User: The target is a tRNA-binding domain-containing protein.

Target sequence: METQTELEKEIGTIEPEMLSLKPEKVKIVEVKVLPVGEKKNLKVNCLVKHPDKEESITISSVSYLRDKAVKTTGLWYNLDKEENIQKGSALAIFLEKTNSKNLKELEGKEVDTELDGNYLCFKAY

Starting binder: NDYEDDDEYFDKERRQQDRYLLKLLRYFERRIRRYARAGDRRGLLRLRREVRRVLKKGKFEGNMAIYVRYQLLRLIRRAIRALA

Predicted structure:
């Protein structure tokens, strides 16, 4: 339509509508266990397909029930002394909610989400 | 692992990620402007690939990550079009 010079455009003050993620059902396409932080604690990192985004996005946190209250935390990869995923952990509850025997079975699962402030997290309650 | 440590690191990790994302935004914005002023279209194309790679490898999450990716790719696209 018009041929205005792109380099002469100034930064606007209108925030784009793409700043917020909507809590939609997502499809898990890739699962990795990655070290994070200074202590290198292991956390499960999921790449998901969100219906409103062309590019896949990352989710590594979950909301679940603990003592009849909703708690939100990272998908920490905690193992028991037999090297199995710790029973009762947020990760274990997430696997149970999604009918997954292990992390590999998460790939392809469609999972509800909710917002925790500016972050999308899995809903496992 | 210590479950109490996990809770402490949860909030800290998110804050550190968002602060780092803002540093990336400023860093790449300066480079976009530099290539654009130089008329270096090929440099802008290489920069676009670098931005995509860095943001993918970082596995950043949340609304800040969405904004930074959108803003940087938009700025590069507009700069390339202006040099056509």
């Amino acid at each position: 339509m018009e041929t205005q010079t792109e380099l002469e455009k100034e930064i606007g003050t209108i925030e784009p509508e793409m700043l917020s993620l909507k809590p939609e059902k997502v499809k898990i396409v890739e699962v990795k266990v990655l070290p994070v932080g200074e202590k290198k604690n292991l956390k499960v990192n999921c790449l998901v397909k969100h219906p409103d985004k062309e590019e896949s996005i990352t989710i590594s946190s979950v909301s679940y029930l603990r003592d009849k209250a909703v708690k939100t935390t990272g998908l920490w990869y905690n193992l028991d002394k037999e090297e199995n995923i710790q029973k009762g952990s947020a990760l274990a509850i997430f696997l149970e909610k999604t009918n997954s025997k292990n992390l590999k079975e998460l790939e392809g699962k469609e999972v509800d989400t909710e917002l925790d402030g500016n972050y999308l997290c899995f809903k496992a309650y | 692992n210590d479950y109490e440590d996990d809770d402490e690191y949860f909030d800290k990790e998110r804050r550190q990620q968002d602060r780092y994302l803002l540093k990336l935004l400023r860093y790449f914005e300066r480079r976009i402007r530099r290539y654009a002023r130089a008329g270096d279209r090929r440099g802008l194309l290489r920069l676009r690939r670098e931005v995509r790679r860095v943001l993918k490898k970082g596995k950043f999450e949340g609304n800040m990550a969405i904004y930074v990716r959108y803003q940087l790719l938009r700025l590069i696209r507009r700069a390339i079009r202006a040099l056509a």

All structures and binding effects here come from computation, not measurement.

The first trial is K59G, in a binder loop where the lysine rests against target L34. Is weaker binding predicted?

Expert: No, better binding is predicted, and this becomes the baseline. G59 only grazes target N45 and T58, but binder Y9 gains a hydrogen bond to target V36 and F10 reaches target W76. The benefit may be indirect.

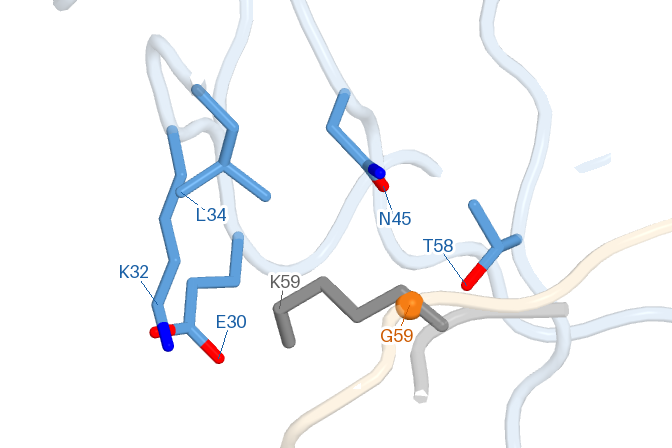
K59G near target L34, N45 and T58, with the old side chain gray, the new orange and target residues blue. Throughout, dashed lines are the polar contacts of just the one model drawn; a bond that most other predictions lack is treated as absent in the text.

User: In Y3F/E4K/N63D, the old Y3 brushes target N78, E4 brushes target R66 and K71, and N63 hydrogen-bonds to target N118. Does the binder hold on as well?

Expert: No, it is predicted to hold on less well. F3 meets target S89, K4 meets W76, and D63 bonds to S20 instead, keeping the backbone bond to N118. Binder F10 loses target W76, which may contribute.

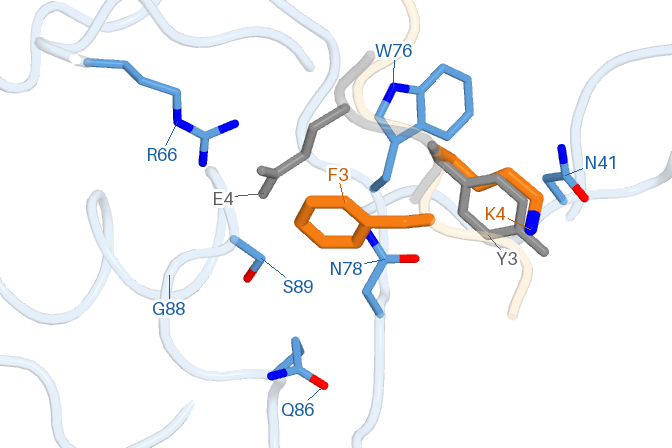
Y3F/E4K near target R66, W76, N78 and S89.

User: Y3P/Q17N/N63Q revisits Y3 and N63 and shortens Q17, which skims target Y119. Does it attach better?

Expert: Yes, it is modelled to attach better and becomes the baseline. P3 lies against target N41 and W76, N17 still skims Y119, and Q63 hydrogen-bonds to the backbone of L19 and L21. Proline may steady the loop and glutamine adds reach, but neither is tested alone.

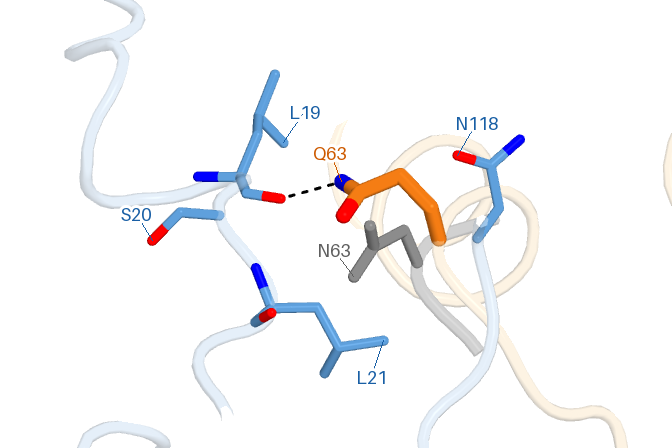
N63Q beside target L19, S20, L21 and N118.

User: Next is D2S/F10M/E13R/R78K. Binder D2 grazes target N78, F10 nestles against S61, T72 to G74 and W76, E13 pairs with K43, and R78 has no lasting contact. Is the variant expected to bind less well?

Expert: Yes, far weaker binding is expected, with no reliable placement. Losing the ring and putting arginine near target K43 are both plausible causes.

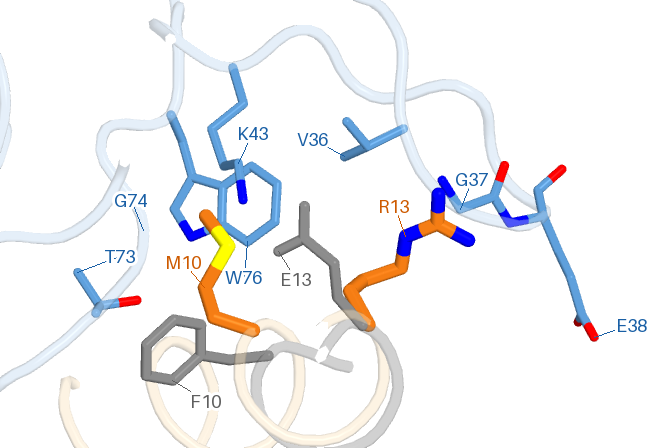
F10M/E13R overlaid on the baseline pose, near target K43, T73 and W76.

User: E61K replaces a glutamate that hydrogen-bonds to target S60 and touches T58 and Y119. Does the grip last?

Expert: No, the predicted grip is far weaker, and the pose is uncertain. Lysine probably cannot replace a carboxylate as a hydrogen-bond acceptor.

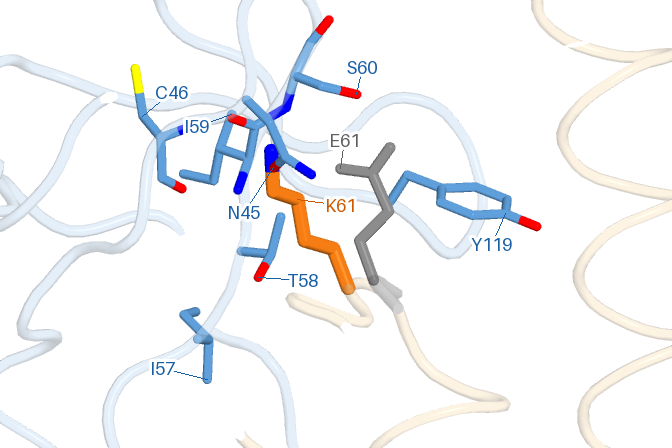
E61K overlaid on the baseline pose, near target T58, S60 and Y119.

User: In E4D/Y9R/E13V/I66R, the old E4 bonds to target Y64 and A90, Y9 lies on W76, E13 pairs with K43, and I66 touches L19 and L21. Is attachment better?

Expert: No, computed attachment is far worse, without a dependable pose. Arginines may suit the two hydrophobic patches poorly, though the substitutions cannot be separated.

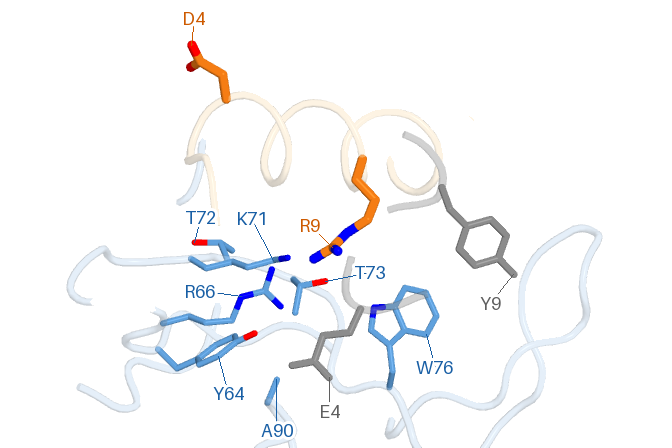
E4D/Y9R overlaid on the baseline pose, near target Y64, W76 and A90.

User: E4Q/F10S/E13N removes the two acids that reach target Y64 and K43, and the ring beside target G74. Is it predicted to bind less well than the baseline?

Expert: Yes, much weaker binding is predicted. The pose shifts: Q4 bonds to target N78, while S10 and N13 hardly reach the target. Serine likely leaves the ring's space unfilled.

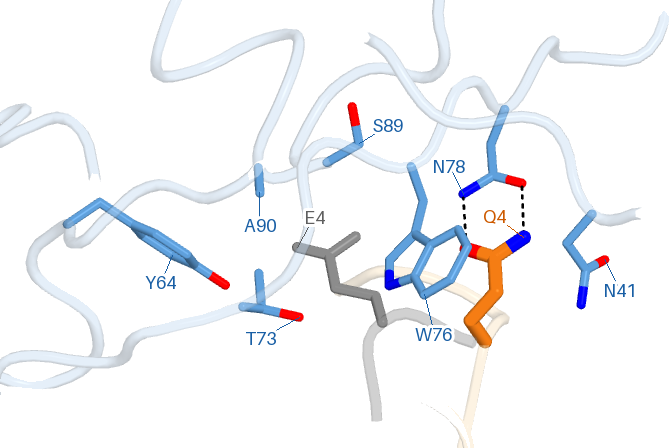
E4Q near target N41, W76 and N78.

User: K57E reverses a charge with no stable target contact. Does the binder still hold on?

Expert: Yes, about as well in the prediction, so the baseline stays. E57 also finds no partner, and binder D6 loses its salt bridge to target K39 at little apparent cost.

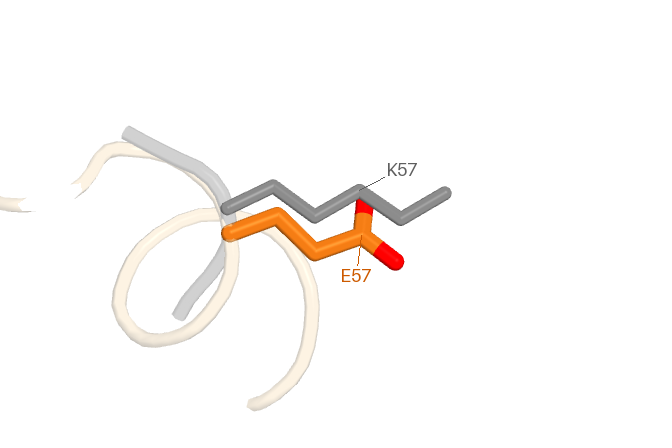
K57E, with no target residue close enough to draw.

User: R14A removes an arginine that pairs with target D116, hydrogen-bonds to S61 and lies against Y119. Does it attach better?

Expert: No, it is predicted to attach far less well, with no trustworthy pose. A methyl group offers neither the charge nor the reach, suggesting R14 is an anchor.

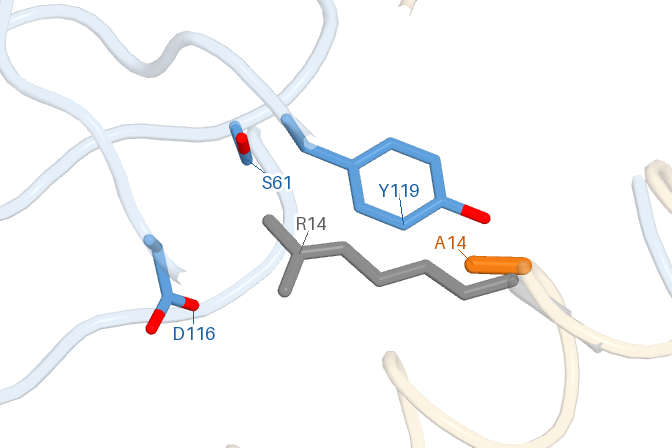
R14A overlaid on the baseline pose, near target S61, D116 and Y119.

User: In E4F/F10Y/K12I, the old E4 bonds to target Y64 and A90, F10 sits against T72 to G74, and K12 grazes E38. Is weaker binding expected?

Expert: Yes, weaker binding is expected. F4 moves to target Q86, G88 and S89, Y10 adds a hydrogen bond to D116, and I12 has no steady partner. Losing E4's bonds and binder P3's packing may outweigh the gains.

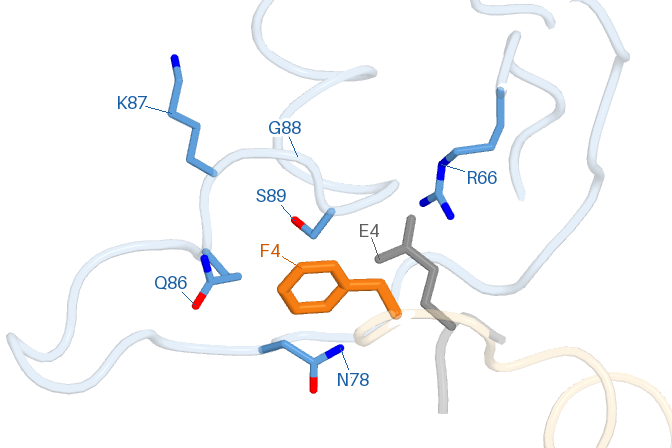
E4F near target Q86, G88 and S89, with the old binder overlaid on the new pose.

User: A79K changes a residue with no regular target contact. Does the binder hold on as well?

Expert: Yes, just as well in the model, and the baseline stays. K79 also remains outside the interface.

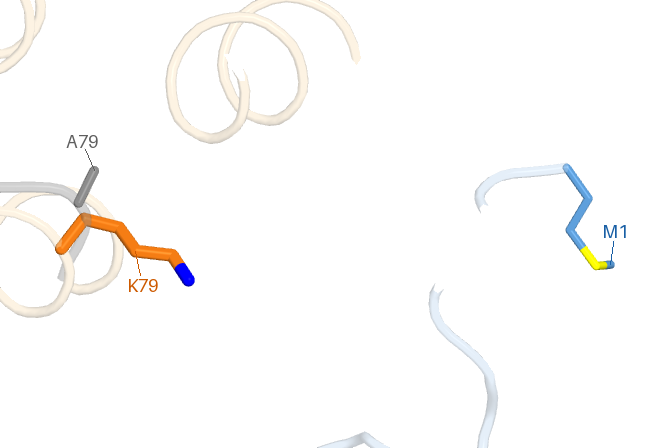
A79K with target M1.

User: G59K restores lysine where glycine skims target N45 and T58. Is attachment better?

Expert: No, predicted attachment is about as before, so glycine stays. K59 regains target L34. Glycine's earlier advantage seems to depend on the surrounding sequence.

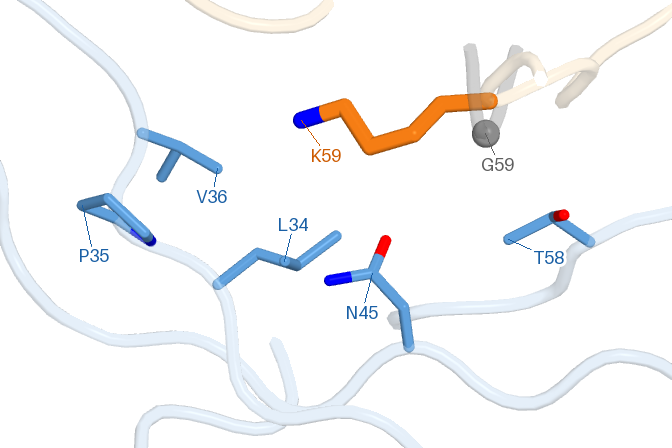
G59K near target L34, N45 and T58.

User: R14F puts a ring in place of the arginine contacting target S61, D116 and Y119. Is weaker binding predicted?

Expert: Yes, far weaker binding is predicted, and no pose is convincing. Since alanine fares similarly, the site probably needs charge and hydrogen bonding rather than bulk alone.

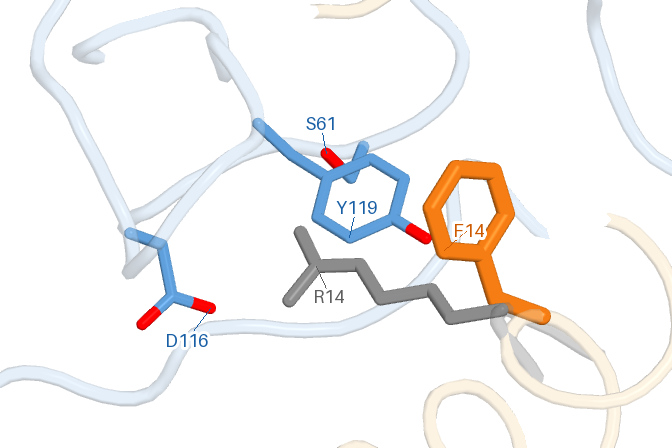
R14F overlaid on the baseline pose, near target S61, D116 and Y119.

User: In E13V/F60Y/I66V/R69Q, the old E13 pairs with target K43, F60 brushes T58, I66 touches L19 and L21, and R69 pairs with E55. Does it hold on as well?

Expert: Yes, and even better by prediction, making it the baseline. V13 touches target V36, Y60 still brushes T58, V66 keeps both leucines, and Q69 rests on E55. Binder K12, R52 and K56 gain salt bridges to target E38, E55 and E30, perhaps offsetting the two given up. E13V alone therefore seems unlikely to explain the earlier loss.

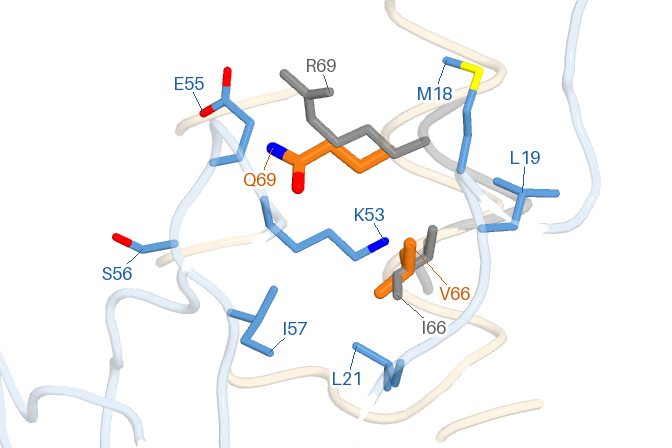
I66V/R69Q near target L19, L21 and E55.

User: D2N neutralizes an aspartate that hydrogen-bonds to target N78. Does it attach better?

Expert: No, modelled attachment is about the same, and the baseline stays. N2 keeps that bond, so the charge appears dispensable.

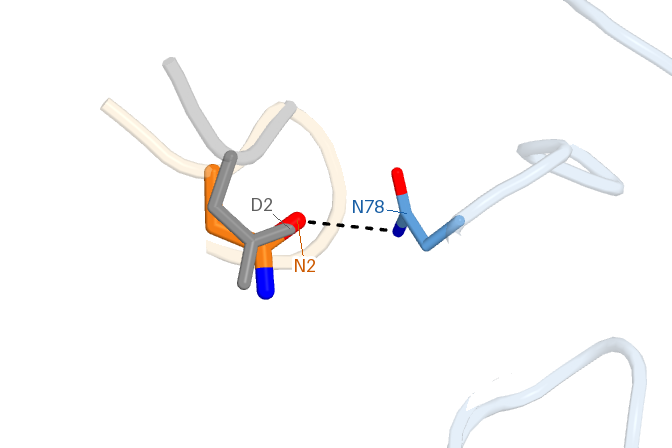
D2N beside target N78.

User: In V13T/K56T/Y67K, the old V13 touches target V36, K56 pairs with E30 and touches L47, and Y67 grazes L19. Is the variant expected to bind less well?

Expert: No, better binding is expected, and this becomes the baseline. T56 packs against target L47 and S56, while T13 and K67 make only glancing contacts. Binder K57 takes over the bridge to target E30, so this handover may help, though no substitution is isolated.

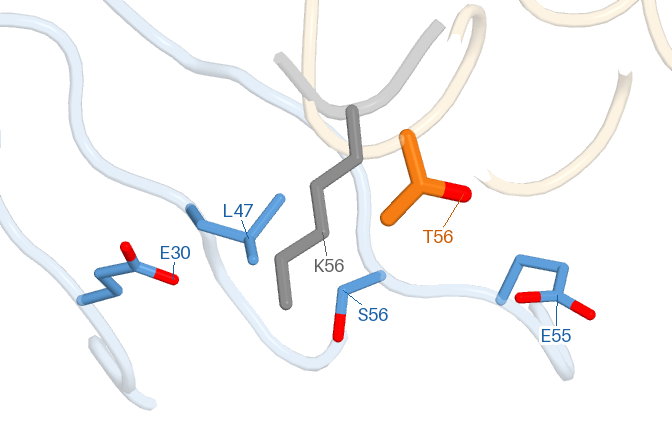
K56T near target E30, L47 and S56.

User: Y9F trims a tyrosine that hydrogen-bonds to target V36, K39 and N41 and lies on W76. Does the grip last?

Expert: Yes, the predicted grip is comparable, so the baseline stays. F9 loses those bonds but still lies on target N41 and W76, suggesting the ring matters more than the hydroxyl.

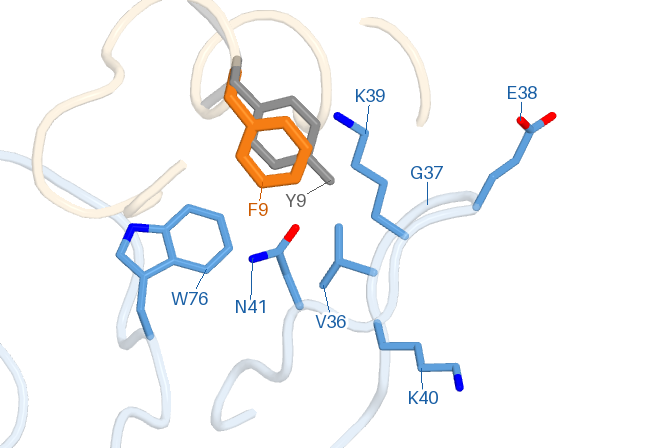
Y9F near target V36, K39, N41 and W76.

User: In D18W/G62F/R78D, the old D18 hydrogen-bonds to target Y119, G62 skims L21, N118 and Y119, and R78 has no lasting contact. Is attachment better?

Expert: No, computed attachment is far worse, with no reliable pose. Two large rings may crowd the area around target Y119.

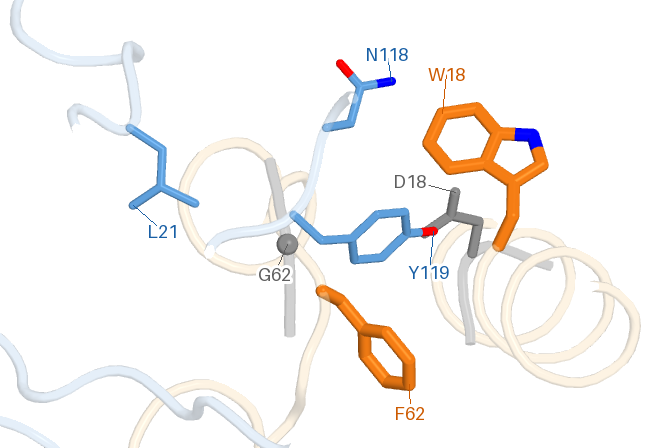
D18W/G62F overlaid on the baseline pose, near target L21, N118 and Y119.

User: Which design is best overall, and what does this target want?

Expert: The baseline reached with V13T/K56T/Y67K, which has a confidently modelled interface and is predicted to bind far better than the start.

Final binder: NDPEDDDEYFDKTRRQNDRYLLKLLRYFERRIRRYARAGDRRGLLRLRREVRRVLTKGGYEGQMAVKVQYQLLRLIRRAIRALA

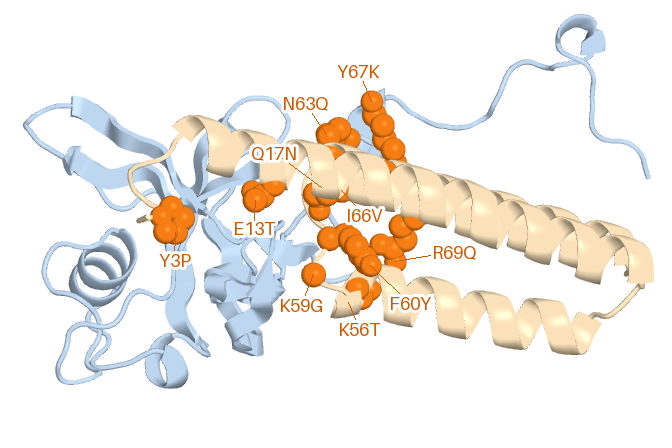
The final complex, with target pale blue, binder pale orange and side chains that differ from the start as orange spheres.

The predictions most clearly favor binder R14 against target S61, D116 and Y119, and E61 bonded to target S60 and, in the final design, paired with K43. Single substitutions at either are very costly. They also favor aromatic rings at binder positions 9 and 10 near target W76, and glutamate at 4 reaching target Y64 and A90, though the losses there come from combined substitutions.

The improved designs also carry P3 against target W76, Q63 bonded to the backbone of target L19 and L21, a modest hydrophobic side chain at 66 on target L19, and a lysine near target E30. Binder positions 2, 13, 59 and 79 appear more tolerant.

The predictions argue against removing the charge at 14 or reversing it at 61 and, less certainly, against losing the ring at 10, placing arginine at 9 or 66, or adding bulk at 18 and 62.